# Fitting a nanobody to a mixed polar and nonpolar site on a phosphoesterase

The site on this Bacillota phosphoesterase poses a problem of mixed chemistry. Nonpolar side chains from helices and strands lie beside loops bearing asparagines and exposed peptide groups. A binder has to cover the former while replacing any hydrogen bonds to water that it takes from the latter.

Target sequence: MRIGIISDTHIHRHSERLIEFVNRYMENVDMIIHAGDFTSIEVVNVLMKYNNFIGVFGNNDNESIRSVLRDKEILRIMGYKIGIFHGHGEGKTTLERAYDKFKEDRVDIIIFGHSHQPLITTKNKTLMLNPGSPTYKRKGRWYSYILLELKEDGINVAIKFLNK

Starting binder, a 124-residue nanobody (VHH): QVQLVESGGGLVQAGDSLRLACAASGITLNKYNVGWFRQAPGKEREYIARIAAYVDITYYADSVKGRYTISRDNAKNTAYLQMNSLKPEDTANYYCAAARKLKRGGSPSGWAYWGQGTQVTVSS

Structures and outcomes alike are computed rather than measured, so every effect on binding is a prediction. Residues are numbered sequentially along each chain, not by an antibody scheme. Each variant is built on and compared with the baseline, the best design up to that point.

## The CDR3 and CDR2 contact surfaces

G106L replaces a CDR3 glycine that has no steady contact with the target. Against the baseline, predicted binding is about equivalent. Leu106 lies against target Lys49 and forms a backbone hydrogen bond with it, but these additions bring no clear benefit, and the edit is not kept.

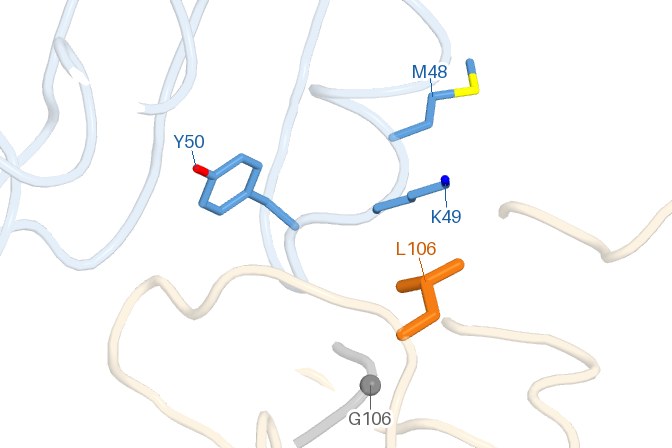
G106L near target Met48, Lys49 and Tyr50, with the old side chain gray, the new one orange and target residues blue, as in all close-ups. These views use one predicted model apiece and draw its polar contacts as dashes; the text follows the consensus of the predictions, so the two can differ.

I57L alters a CDR2 residue that rests on target Ile54. With this edit, affinity will probably stay where it is. Leu57 keeps the contact, as might be expected of an isomer, while binder Leu102 loses its packing and backbone bond with target Val29. The baseline is unchanged.

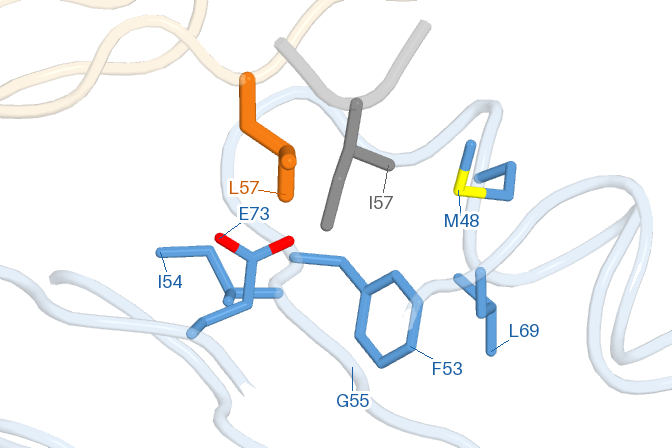
I57L near target Met48, Phe53, Ile54 and Leu69.

R100L+G105S changes two CDR3 residues: Arg100 grazes target Asp30, and Gly105 shares a backbone hydrogen bond with target Lys49. This variant is predicted to bind more loosely and is dropped. It has no reliable placement on the target. Serine may disturb a turn that suits glycine, or losing a positive charge near Asp30 may matter; the two cannot be separated.

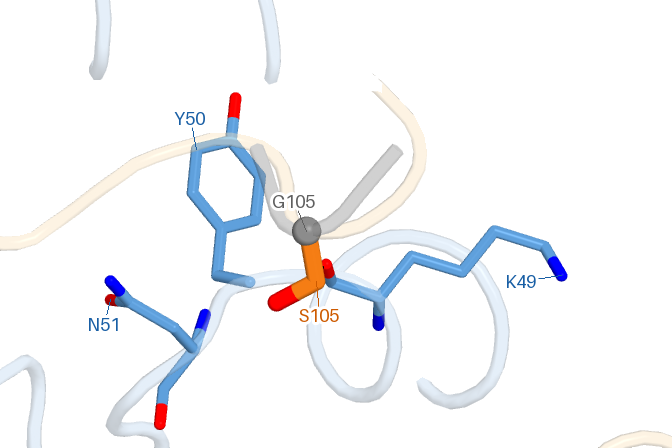
G105S beside target Lys49, Tyr50 and Asn51.

R50T shortens a CDR2 arginine that hydrogen-bonds to the backbone of target Met48 and Tyr50 and lies against target Asn51. The modelled effect is to reduce binding, and no dependable pose emerges. Threonine is probably too short to reach the carbonyls available to arginine's guanidinium group. Arg50 stays.

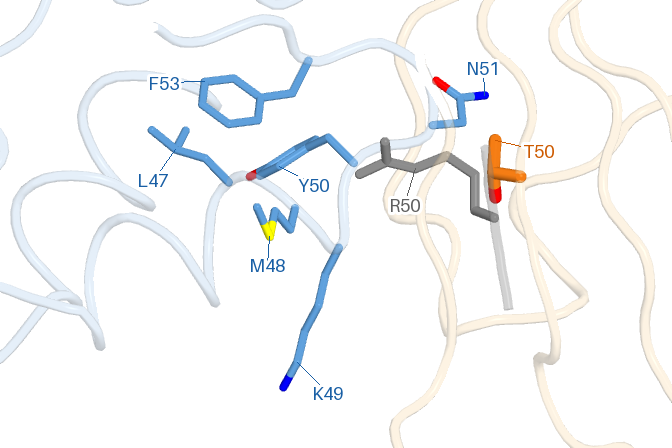
R50T beside target Met48, Lys49, Tyr50 and Asn51.

## Around the target's asparagine loop

N33D+A112D introduces two carboxylates. In CDR1, Asn33 sits against target Asn51 and Asn52 and hydrogen-bonds to the latter; in CDR3, Ala112 has no lasting target contact. Predicted binding is better, and the pair enters the baseline.

Asp33 keeps the packing and now bonds to the backbone of Asn52, while Asp112 remains out of steady contact. Binder Ala99 meets Asn51, and the backbone bond of binder Lys101 moves from Asn51 to Asn52. Binder Leu102 loses its contact with Asn52 and its backbone bond with target Val29. A carboxylate is a good acceptor for a backbone NH, which may explain the gain, although this variant alone cannot assign the credit.

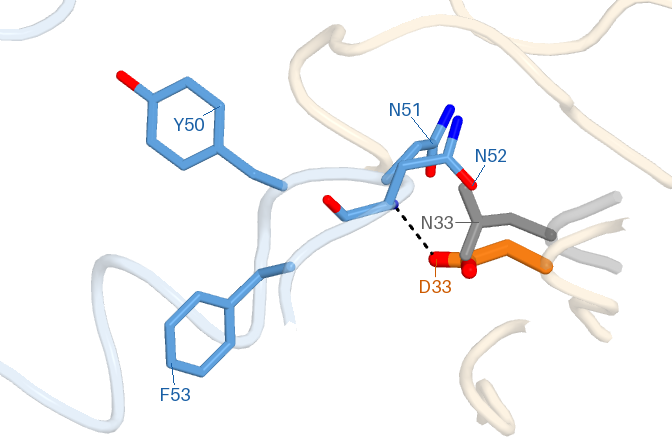
N33D beside target Asn51 and Asn52.

L102P+G106R acts on CDR3. Leu102 nestles among target Val29, Asp30, Ile32 and Tyr50, pairing its backbone with Asp30, whereas Gly106 only brushes target Lys49. With these edits, affinity will probably fall sharply, and the model cannot place the binder with confidence. Proline lacks an amide hydrogen and may break the backbone pairing, while arginine would bring a like charge near Lys49. Either could be responsible, and neither is kept.

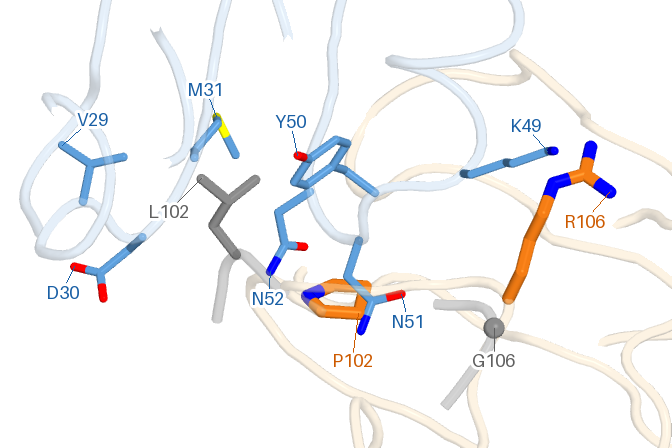
L102P+G106R laid onto the earlier design's pose, near target Val29, Asp30, Lys49 and Tyr50.

D33Y puts an aromatic ring where binder Asp33 contacts target Asn51 and Asn52 and bonds to the Asn52 backbone. The variant is expected to bind more loosely, and its pose is uncertain. Tyrosine is probably too bulky here and cannot reproduce the short reach of the carboxylate. Asp33 remains.

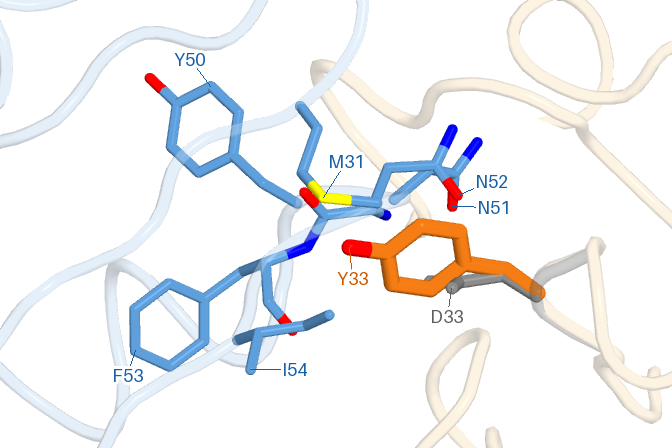
D33Y laid onto the earlier design's pose, near target Asn51, Asn52, Phe53 and Ile54.

A53V enlarges a CDR2 residue in glancing contact with target Asn52 and Ile54. The computed effect is weaker binding, with no trustworthy pose. A branched side chain may crowd the interface or its own loop, though the alanine's sparse contacts do not settle the cause. The edit is discarded.

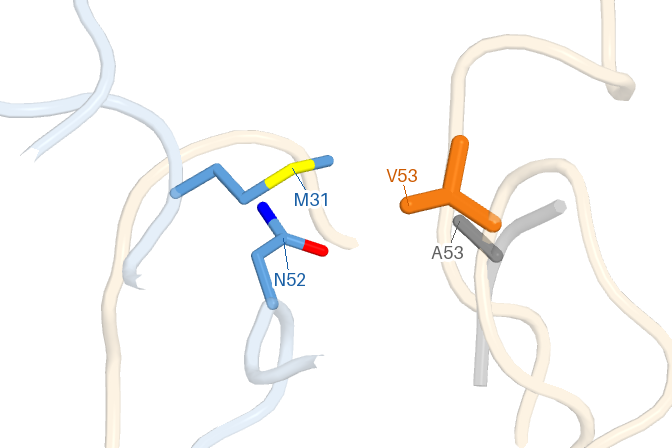
A53V near target Met31 and Asn52.

## The nonpolar patches and their borders

L102G removes the CDR3 side chain that fits among target Val29, Asp30, Ile32 and Tyr50. Relative to the baseline, predicted binding is worse, and no convincing complex forms. Glycine could in principle still pair with the Asp30 backbone, so the loss probably reflects missing nonpolar bulk and a more mobile loop. Leu102 is retained.

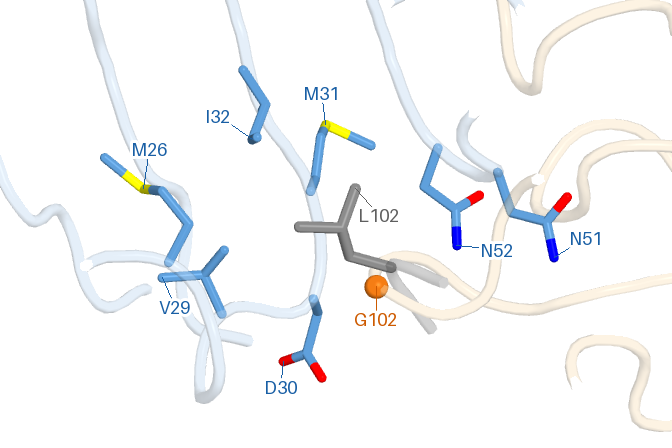
L102G laid onto the earlier design's pose, near target Val29, Asp30, Met31 and Ile32.

D56L+Y59S edits CDR2, where Asp56 forms a salt bridge with target Arg70 and Tyr59 covers target Met48 and Lys49. Affinity will probably decrease greatly, and the binder finds no well-defined position. Leucine cannot form the ion pair, and serine cannot replace the broad face of a ring, but the share of each is unknown. Both edits are dropped.

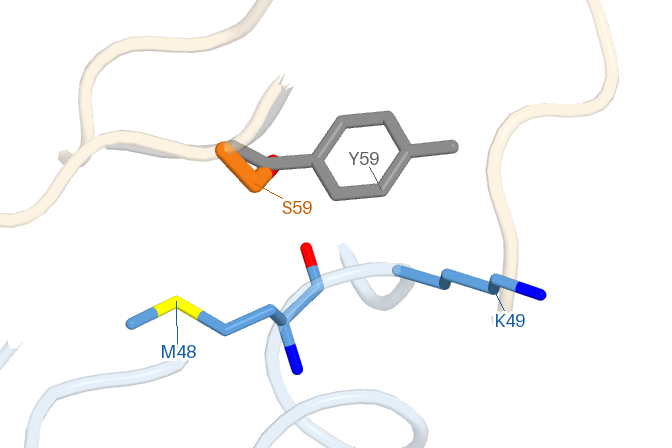
Y59S laid onto the earlier design's pose, beside target Met48 and Lys49.

R104P replaces a CDR3 arginine that both lies against and hydrogen-bonds to target Tyr50. This variant is predicted to bind more tightly and becomes the baseline. Pro104 gives up the hydrogen bond but keeps the packing. Its ring may hold the loop near the bound shape while offering the tyrosine a compact nonpolar surface.

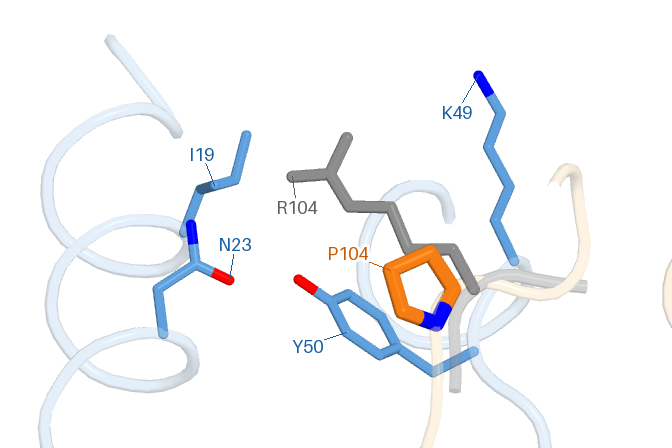
R104P near target Lys49 and Tyr50.

D33N restores the original CDR1 amide in place of the aspartate that contacts target Asn51 and bonds to the backbone of target Asn52. The edit reduces modelled binding and is not kept. Asn33 packs similarly but bonds to the Asn52 side chain instead. Binder Lys101 shifts its backbone bond back to Asn51, and binder Leu102 and Lys103 regain contacts with the asparagines. In CDR2, however, Tyr54 loses target Arg76 and Val55 loses target Glu73. Because Asp112 is still present, this comparison isolates a benefit of Asp33, plausibly through how it seats the neighbouring loops.

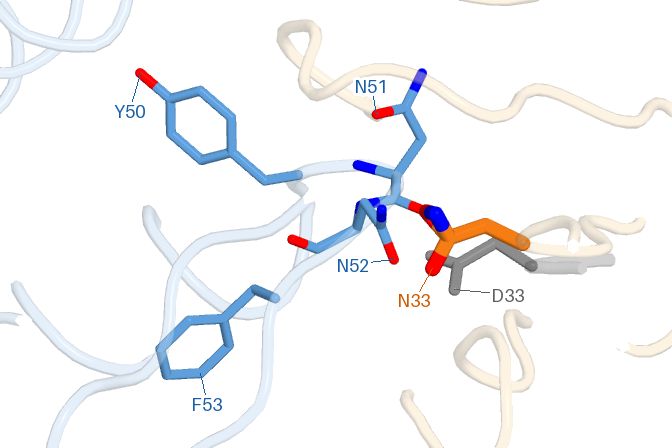
D33N beside target Asn51 and Asn52.

G106L is now made on a baseline in which binder Gly106 lightly touches target Lys49. Predicted binding is far better, and the edit is carried forward. Leu106 rests on Lys49, presumably along the hydrocarbon part of its side chain. The contacts alone do not explain why the same edit was neutral earlier. The baseline has since acquired Asp33, Pro104 and Asp112, which may present the leucine more favorably.

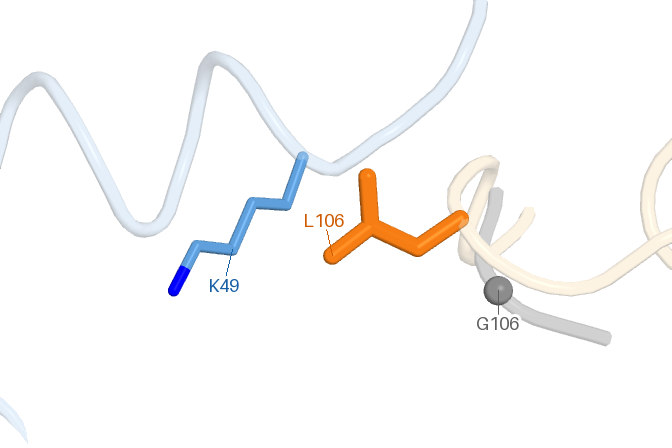
G106L beside target Lys49.

L102Q+P104V changes two CDR3 contacts. Leu102 sits on target Val29, Ile32 and Tyr50 and pairs with the backbone of target Asp30, while Pro104 rests on Tyr50. With both edits, affinity will probably drop steeply, and no credible pose is found. Glutamine would put a polar amide in a nonpolar patch, and valine would release proline's restraint on the loop. Either may contribute, and the baseline stands.

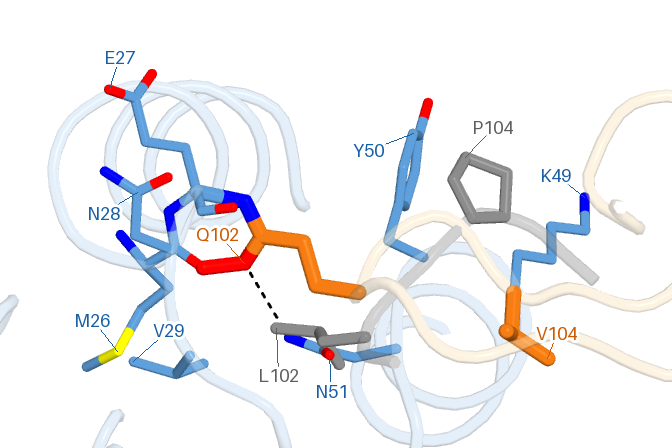
L102Q+P104V near target Met26, Val29, Lys49 and Tyr50.

I57L+L102F edits both CDR2 and CDR3. Ile57 at this stage touches target Met48, Ile54 and Leu69, and Leu102 contacts target Val29, Ile32 and Tyr50. The variant is expected to bind more tightly, and both edits join the baseline.

Leu57 keeps Met48 and Leu69, exchanging Ile54 for target Phe53 and Val68. Phe102 extends to target Val22 and Met31 and pairs its backbone with both Val29 and Asp30, while binder Lys101 comes to lie against Asp30. Fuller coverage by the aromatic ring is a plausible reason. However, I57L was neutral only on an earlier baseline, so the gain cannot be assigned to phenylalanine alone.

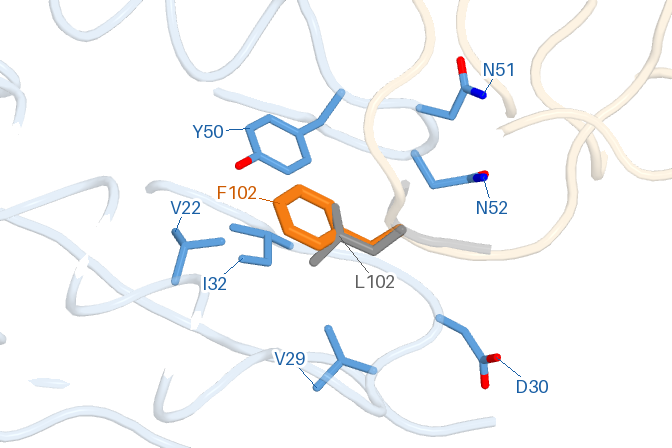
L102F near target Val22, Val29, Asp30, Ile32 and Tyr50.

V55P+F102L replaces CDR2 Val55, which contacts target Ile54 and Glu73, and shrinks the CDR3 ring that spans target Val22, Val29, Met31, Ile32 and Tyr50. The computed effect is a large loss of binding, with no reliable pose. Leucine at 102 supported earlier complexes, which casts suspicion on proline distorting CDR2, but the smaller side chain may also contribute. Neither edit is adopted.

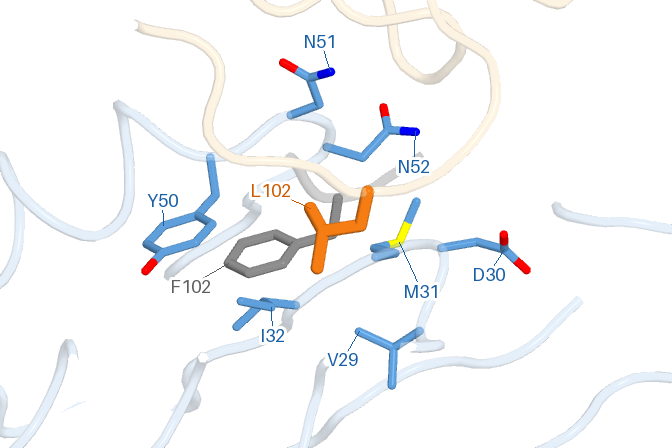
F102L near target Val29, Met31, Ile32 and Tyr50.

## The assembled interface

The best design is N33D+I57L+L102F+R104P+G106L+A112D. It is predicted to bind far better than the starting nanobody, with a confidently modelled interface.

Final sequence: QVQLVESGGGLVQAGDSLRLACAASGITLNKYDVGWFRQAPGKEREYIARIAAYVDLTYYADSVKGRYTISRDNAKNTAYLQMNSLKPEDTANYYCAAARKFKPGLSPSGWDYWGQGTQVTVSS

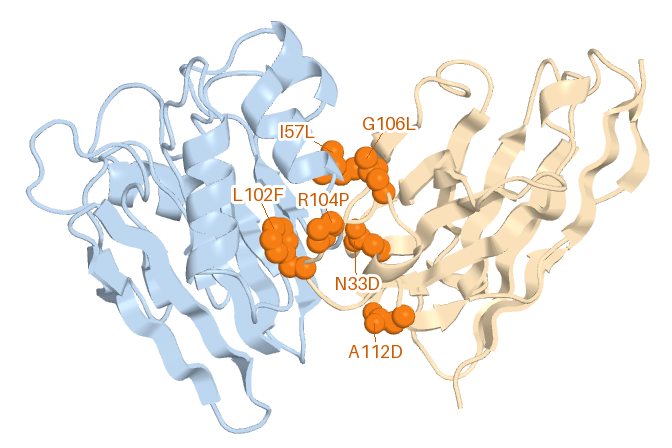
The final complex, with the target pale blue, the binder pale orange and side chains that differ from the start shown as orange spheres.

The predictions favor short, well-placed polar partners for the target's Met48–Asn52 stretch, flanked by nonpolar packing. Binder position 33 prefers aspartate, bonded to the Asn52 backbone, over asparagine or tyrosine. Position 50 favors arginine's long reach to the Met48 backbone, and position 53 favors alanine over valine.

In CDR3, the models favor a large hydrophobe at 102 for the patch around target Val29 and Ile32, with its backbone free to pair; the best design uses phenylalanine. Proline suits 104, against target Tyr50. Leucine suits 106, against target Lys49, though its benefit appears only on the later baseline. In CDR2, Tyr54, Val55, Leu57 and Tyr59 supply further packing. Asp112 is carried along without evidence of a contribution of its own.

The predictions argue against stripping the side chain from 102, shortening Arg50, or adding bulk at 33 or 53. Proline at 55 or 102, glutamine at 102, valine at 104, arginine at 106, and loss of Asp56, Tyr59, Arg100 or Gly105 also warrant caution, although each appears only within a pair of edits that lowers predicted affinity.